Interviewer: A histidine is the only aromatic residue at this site on the DNA/RNA-binding protein Alba-like domain-containing protein of Ichthyophthirius multifiliis.

The target is: MSEQQQNQRQQHNSSTINVSRTTTSRTIQTRIKGALNHHEKVTVSGIGSAVENVVQSVAELQQKKLVVIAKTTTNLANQQSQRQSHQLLVELTRGEEFKLGGNQQQEQN

The starting minibinder is: SNSALAYALYILIMQIVEEIQEIKKHEKENGELDEEEEERLESAVYVLKVLLKMRESGDPEAVEIINAVLKEVQ

A model of the two together, with the target as the first chain:
């Protein structure tokens, strides 16, 4: 009988991905898909100029039906500078074309 | 050529527009916004402008909706 607890390892079924202005849409999409393999809900966040990258990547995934846009939130984020930055948060769930375990097993053929 | 984003952008636009309209309704009823509401409105407007730029050659309906909301915020 193992006492190690797997328990709360379910990671609460949510995850947040913070996007920078230099993160490419492809990288963002790959991270979203990877996170959705482990979590039922993934939030993608971008601040200031990164907002466009969030929108672009989410829209492309939604067009492919890989995600569903569940909720959108905006905030005025106060960074360590005196300059405030606008933040967009988009909550995503798996879309109808999403394939769990999208990491391909090695195929011999 | 790159018209394939319309539905996703439309969903995002409508969610932000709904938030802005709720804030504007509250302002009309109370005569002012509190600090948190002002901050949310400012950020929602910023995001709508981003969406408009991304839709510059996109769905005319989405552009019209965004422009109408932005005019009302003035």
């Amino acid at each position: 009988m193992s006492e190690q607890q797997q328990n709360q390892r379910q990671q609460h079924n949510s995850s947040t991905i913070n996007v920078s202005r230099t993160t490419t849409s492809r990288t963002i999409q790959t991270r979203i898909k990877g996170a959705l393999n482990h979590h039922e809900k993934v939030t993608v966040s971008g601040i200031g100029s990164a907002v466009e990258n969030v929108v672009q990547s989410v829209a492309e995934l939604q067009q492919k039906k890989l995600v569903v846009i569940a909720k959108t939130t905006t905030n005025l984020a106060n960074q360590q500078s005196q300059r405030q930055s606008h933040q967009l948060l988009v909550e995503l769930t798996r879309g109808e074309e999403f394939k769990l375990g999208g990491n391909q097993q090695q195929e011999q053929n | 050529s790159n018209s394939a984003l319309a539905y996703a952008l439309y969903i995002l636009i409508m969610q932000i527009v709904e938030e802005i309209q709720e804030i504007k309704k509250h302002e009309k009823e109370n005569g002012e916004l509190d600090e948190e509401e002002e901050e949310r409105l400012e950020s929602a407007v910023y995001v709508l402008k981003v969406l408009l730029k991304m839709r510059e050659s996109g769905d005319p309906e989405a552009v019209e909706i965004i422009n109408a909301v932005l005019k009302e915020v003035q």

How do they meet?

Designer: The structures and binding effects are all computed, not measured, so they may be mistaken. Two binder helices lie across a target helix and the strands carrying Thr74 and that histidine, His86.

Interviewer: The first candidate changes the binder's Ala4 to Pro, Ser43 to Tyr and Ala44 to Val. What do the originals touch?

Designer: Ala4 rests on target Gln63, and Ala44 grazes Thr74. Ser43 nestles against target Thr74, Asn75 and His86, hydrogen bonding to His86 and the backbone of Asn75 and Leu76. Computed binding goes down sharply, and no reliable pose emerges. Crowding at 43 or proline disturbing the first helix could be responsible.

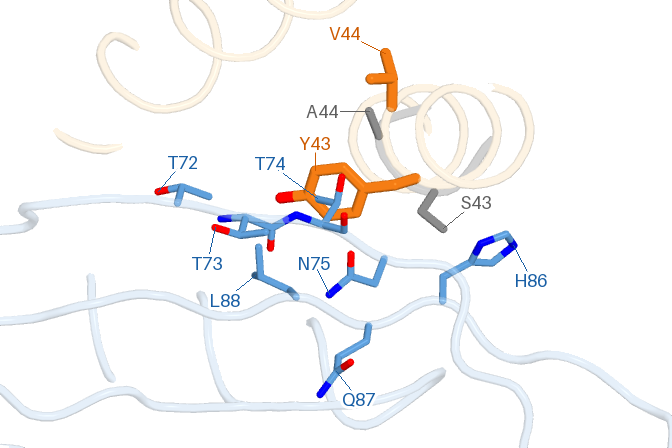
Ser43 to Tyr and Ala44 to Val, overlaid on the earlier pose near Thr74 and His86, with old side chains gray, new ones orange and target residues blue. Dashes in these pictures mark polar contacts in a single prediction; the text counts only contacts that most of the models share.

Interviewer: What about Glu39 to Gly, in the second helix?

Designer: Glu39 leans on target Leu76. The mutation is predicted to improve binding, making this the working design. Glycine hardly reaches Leu76, while binder Val47 gains target Val51, so the helix may settle differently.

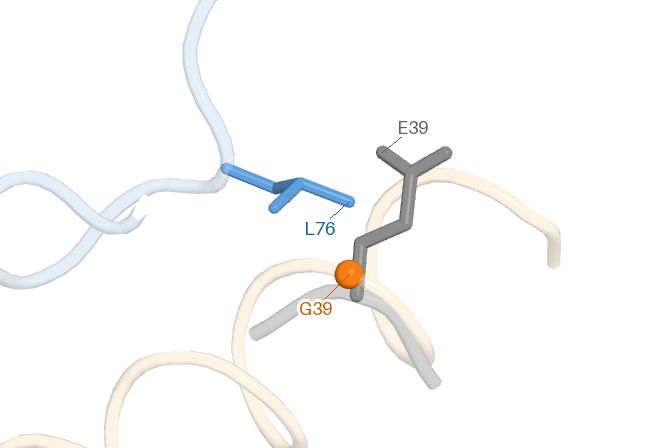
Glu39 to Gly beside target Leu76.

Interviewer: And Val47 to Leu with Val50 to Ile, further along?

Designer: Val47 touches target Val51, Thr74 and Leu88, and Val50 touches Glu52. Computed binding holds level, so the valines stay. Leu47 adds target His86 and Gln87, but Ile50 only brushes Glu52, and binder Leu51 loses Val55. Gains and losses may cancel.

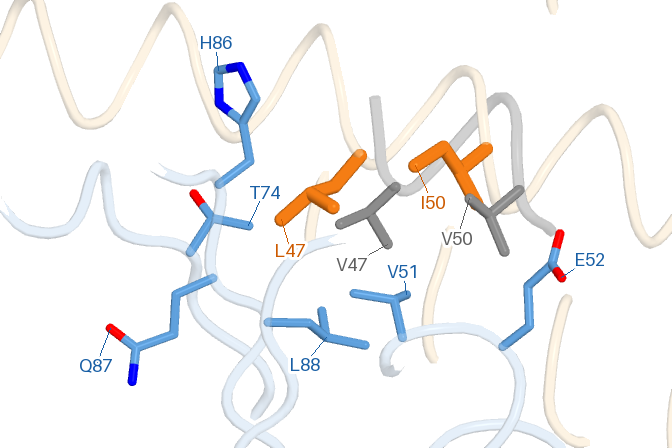
Val47 to Leu and Val50 to Ile near target Glu52, His86 and Leu88.

Interviewer: Suppose we change Leu5 to Ala, Tyr46 to Gln and Met54 to Arg?

Designer: Leu5 skims target Gln56 and Ala59. Tyr46 lies against His86 and bonds to the Gly48 backbone, while Met54 covers target Glu52, Val55 and Gln56. The set is predicted to impair binding greatly. Ala5 has no lasting contact, Gln46 keeps only His86, and Arg54 scarcely meets the target helix. Lost nonpolar packing probably contributes.

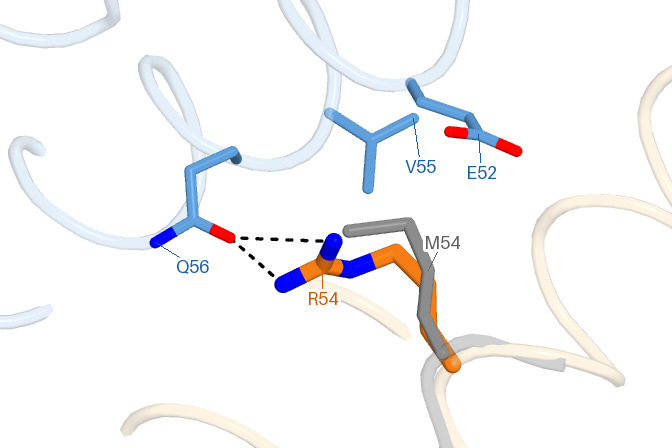
Met54 to Arg opposite target Glu52, Val55 and Gln56.

Interviewer: How does Ser43 to Gly fare alone?

Designer: It removes the serine that bonds to target Asn75, Leu76 and His86. Predicted binding is essentially unchanged, and serine stays. Glycine makes only faint contacts, while binder Glu42 picks up Leu76. Those hydrogen bonds appear dispensable.

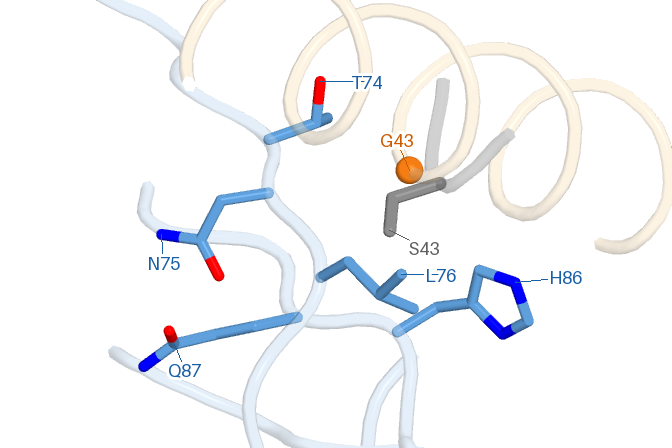
Ser43 to Gly near target Asn75, Leu76 and His86.

Interviewer: What of Ile11 to Tyr with Tyr46 to Ala?

Designer: Ile11, in the first helix, sits on target Ile69, and Tyr46 spans Gly48 and His86. Computed binding goes down. The new residues still touch Ile69 and His86, but the Gly48 bond disappears, and binder Gln15 and Ile16 lose contacts with target Thr72. Either mutation could be the cause.

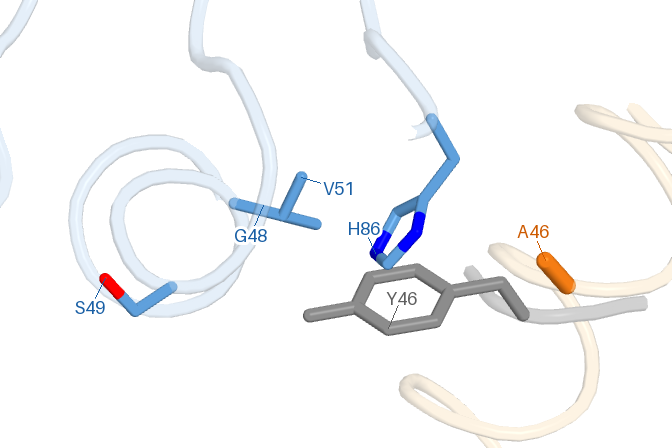
Tyr46 to Ala near target Gly48 and His86.

Interviewer: And Leu12 to Glu with Val50 to Tyr?

Designer: Leu12 lies between target Val55 and Ile69, with Val50 against Glu52. This pair is predicted to impair binding. The pose shifts, with Glu12 hydrogen bonding to target Thr74 and Tyr50 to Glu52. A charge plausibly suits leucine's greasy patch poorly, though the larger tyrosine could also move the binder.

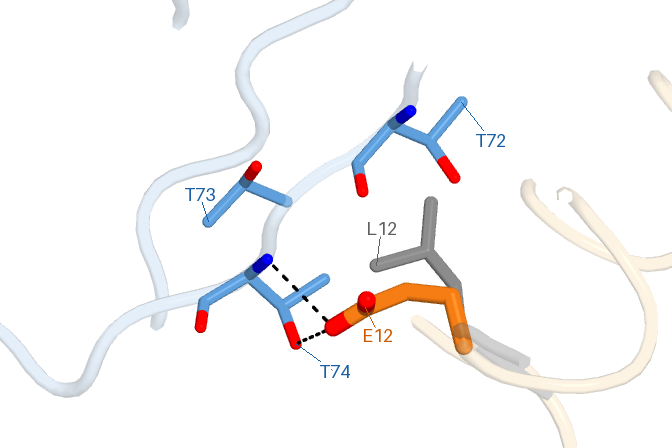
Leu12 to Glu near target Thr72, Thr73 and Thr74, with the old binder overlaid on the new pose.

Interviewer: What happens with Gln15 to Ile and Ser43 to Leu?

Designer: Gln15 bonds to the backbone and side chain of target Thr72, and Ser43 occupies its niche by His86. Computed binding goes down steeply, leaving no trustworthy pose. Isoleucine's side chain cannot hydrogen bond, and leucine may be too large for the niche.

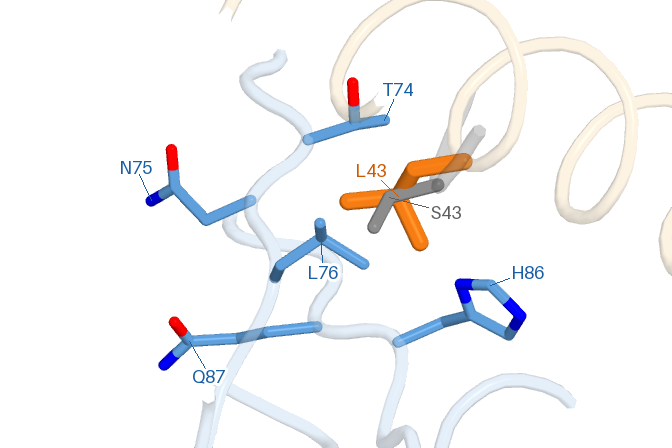
Ser43 to Leu near target Thr74, Asn75 and His86.

Interviewer: Another candidate combines Leu9 to Tyr, Ser43 to Tyr and Ala44 to His.

Designer: Leu9 grazes target Val55, Ser43 bonds to Asn75, Leu76 and His86, and Ala44 rests on Thr74. The mutations are predicted to impair binding severely. Tyr9 meets target Val55 and Ala59, Tyr43 reaches Gly48, and His44 bonds to Thr74. However, binder Tyr46 loses His86, and Arg40 and Val47 lose Thr74, suggesting that the added bulk displaces its neighbours.

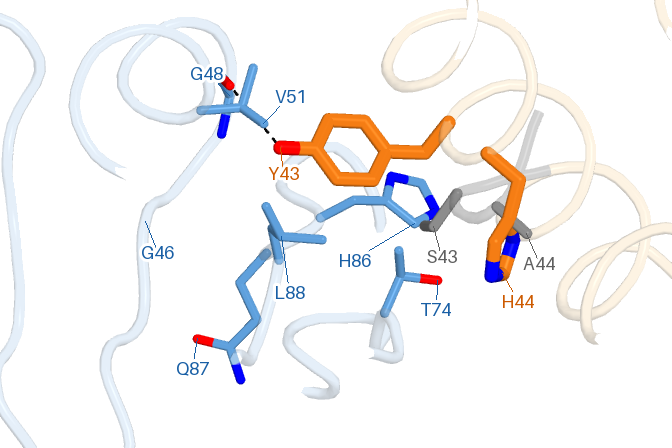
Ser43 to Tyr and Ala44 to His among target Gly48, Thr74 and His86.

Interviewer: How about Glu19 to Gln with Arg40 to Gln?

Designer: Both originals hydrogen bond to target Thr74, Arg40 through its backbone. Computed binding goes up, and both mutations join the working design. Gln19 now rests against target Thr73, while Gln40 keeps the backbone bond. These contacts don't clearly explain the gain.

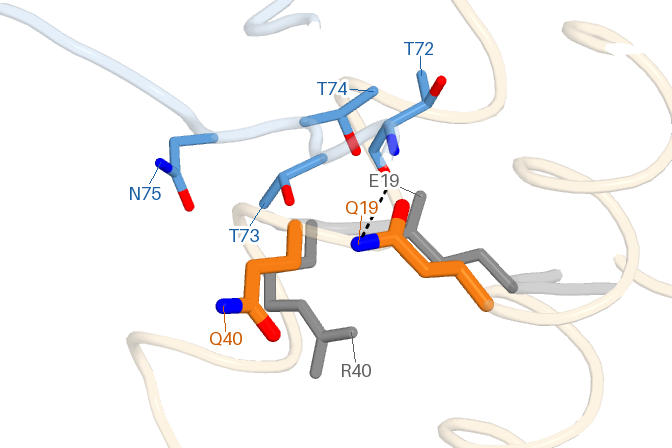
Glu19 to Gln and Arg40 to Gln near target Thr73 and Thr74.

Interviewer: And Glu35 to Lys, Leu51 to Phe and Leu52 to Lys?

Designer: Of these second-helix residues, only Leu51 has a steady partner, target Val55. The trio is predicted to improve binding and is carried forward. Phe51 bridges target Val55 and Leu88, Lys35 brushes Gln79, and Lys52 finds no stable partner. Binder Gln15 also gains a bond to the Ala70 backbone. The ring may fill the space between target helix and strand better, although the charge changes could matter too.

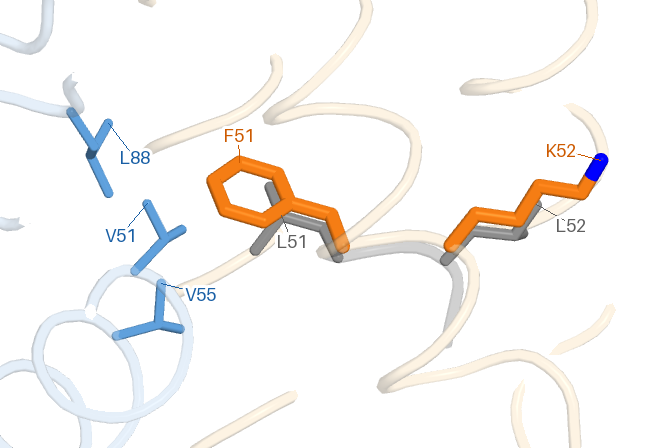
Leu51 to Phe and Leu52 to Lys, with target Val51, Val55 and Leu88.

Interviewer: On that background, what do Ser43 to Tyr and Ala44 to His do?

Designer: Ser43 still bonds to target Asn75, Leu76 and His86, and Ala44 sits against Thr74. Computed binding goes down a long way. Tyr43 touches those residues without serine's hydrogen bonds, and His44 adds a bond to Thr74. Since glycine is tolerated at 43, bulk at one or both positions seems likelier to blame than lost bonds.

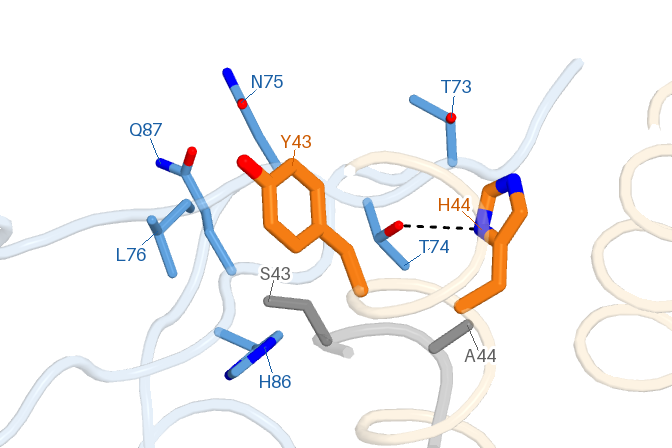
Ser43 to Tyr and Ala44 to His near target Thr74, Leu76 and His86.

Interviewer: Consider Ile11 to Val, Gln19 to Glu and Ala44 to Gly.

Designer: Ile11 touches target Ile69. In the working design, Gln19 meets Thr73 and bonds to Thr74, where Ala44 also rests. This candidate is predicted to impair binding. Val11 and Glu19 keep their partners, while Gly44 retains its backbone bond but loses the packing. The missing methyl groups, glycine's flexibility or the restored charge might each contribute.

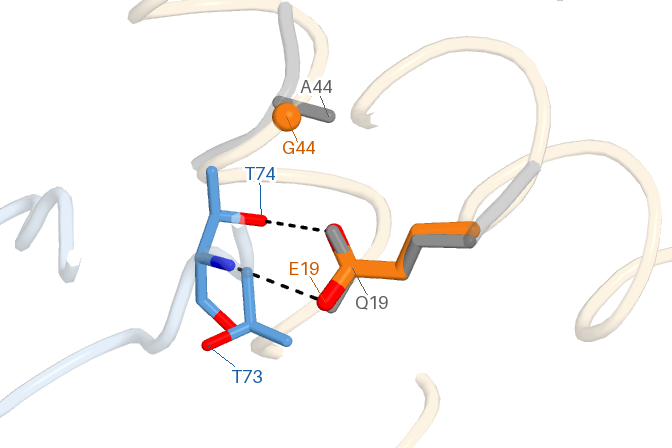
Gln19 to Glu and Ala44 to Gly beside target Thr73 and Thr74.

Interviewer: What does Leu12 to Met do?

Designer: Leu12 now sits among target Val55, Ile69, Thr72 and Val90. Computed binding stays about the same, so leucine remains. Methionine keeps those partners and adds Val58, suggesting that either nonpolar chain fits.

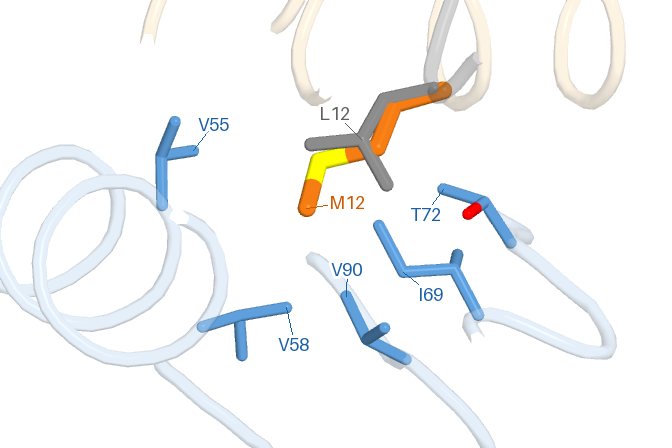
Leu12 to Met among target Val55, Val58, Ile69 and Val90.

Interviewer: And Tyr7 to Ala together with Leu12 to Met?

Designer: Tyr7 lies against target Gln62, and Leu12 fills that same pocket. No real change in binding is predicted, and neither mutation is kept. Met12 again reaches Val58, while Ala7 nearly loses Gln62, so that contact seems to matter little.

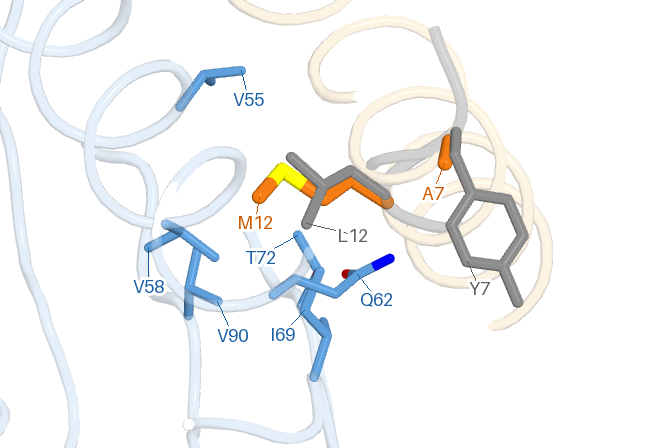
Tyr7 to Ala and Leu12 to Met near target Val58, Gln62 and Ile69.

Interviewer: What about Tyr10 to Lys?

Designer: Tyr10, in the first helix, has no consistent target contact. Computed binding hardly moves, and the working design stands. Lysine likewise finds no partner, which probably explains the tolerance, although binder Gln15 loses its bond to target Ala70.

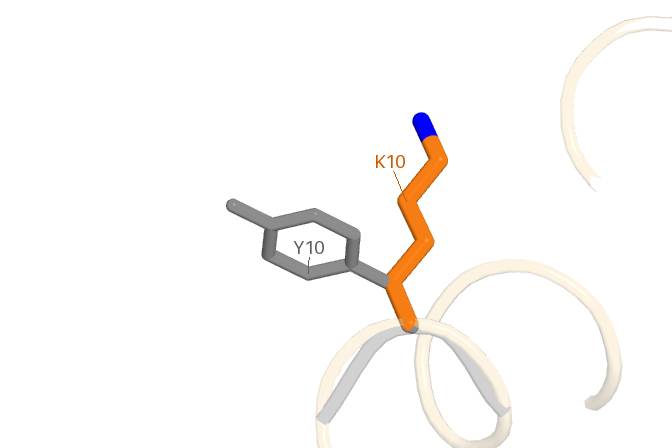
Tyr10 to Lys, with no target residue close enough to show.

Interviewer: Which design comes out best overall?

Designer: The one carrying Glu19 to Gln, Glu35 to Lys, Glu39 to Gly, Arg40 to Gln, Leu51 to Phe and Leu52 to Lys. Its predicted binding is far better than the starting design's, with a confidently modelled interface.

Its sequence is: SNSALAYALYILIMQIVEQIQEIKKHEKENGELDKEEEGQLESAVYVLKVFKKMRESGDPEAVEIINAVLKEVQ

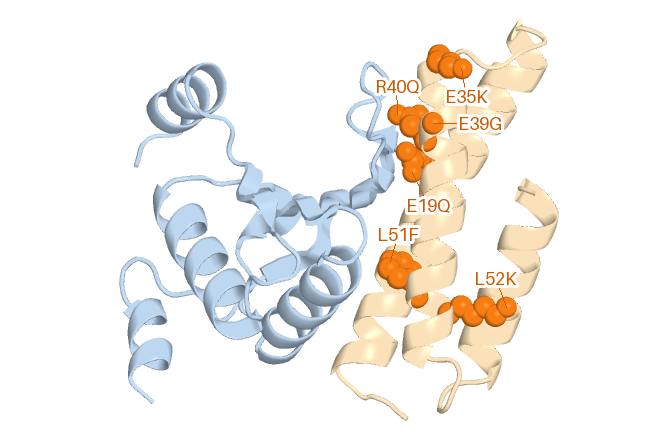
The final complex, with the target pale blue, the binder pale orange and side chains changed from the start as orange spheres.

Interviewer: So what does this target want from a binder?

Designer: The predictions favor a nonpolar core over target Val55, Ile69 and Leu88, with leucine or methionine at binder position 12, valine or leucine at 47, and Ile11, Phe51 and Met54 alongside. They favor binder Gln15 and Gln19 hydrogen bonding along the target strand around Thr72 and Thr74, Tyr46 against His86, and glycine over glutamate at 39. Many of these preferences come from combined mutations, so individual credit is uncertain.

They argue against putting charge into the core at 12 or 54. Above all, they favor keeping the binder small opposite target Thr74 and His86, with serine or glycine at 43 and alanine at 44.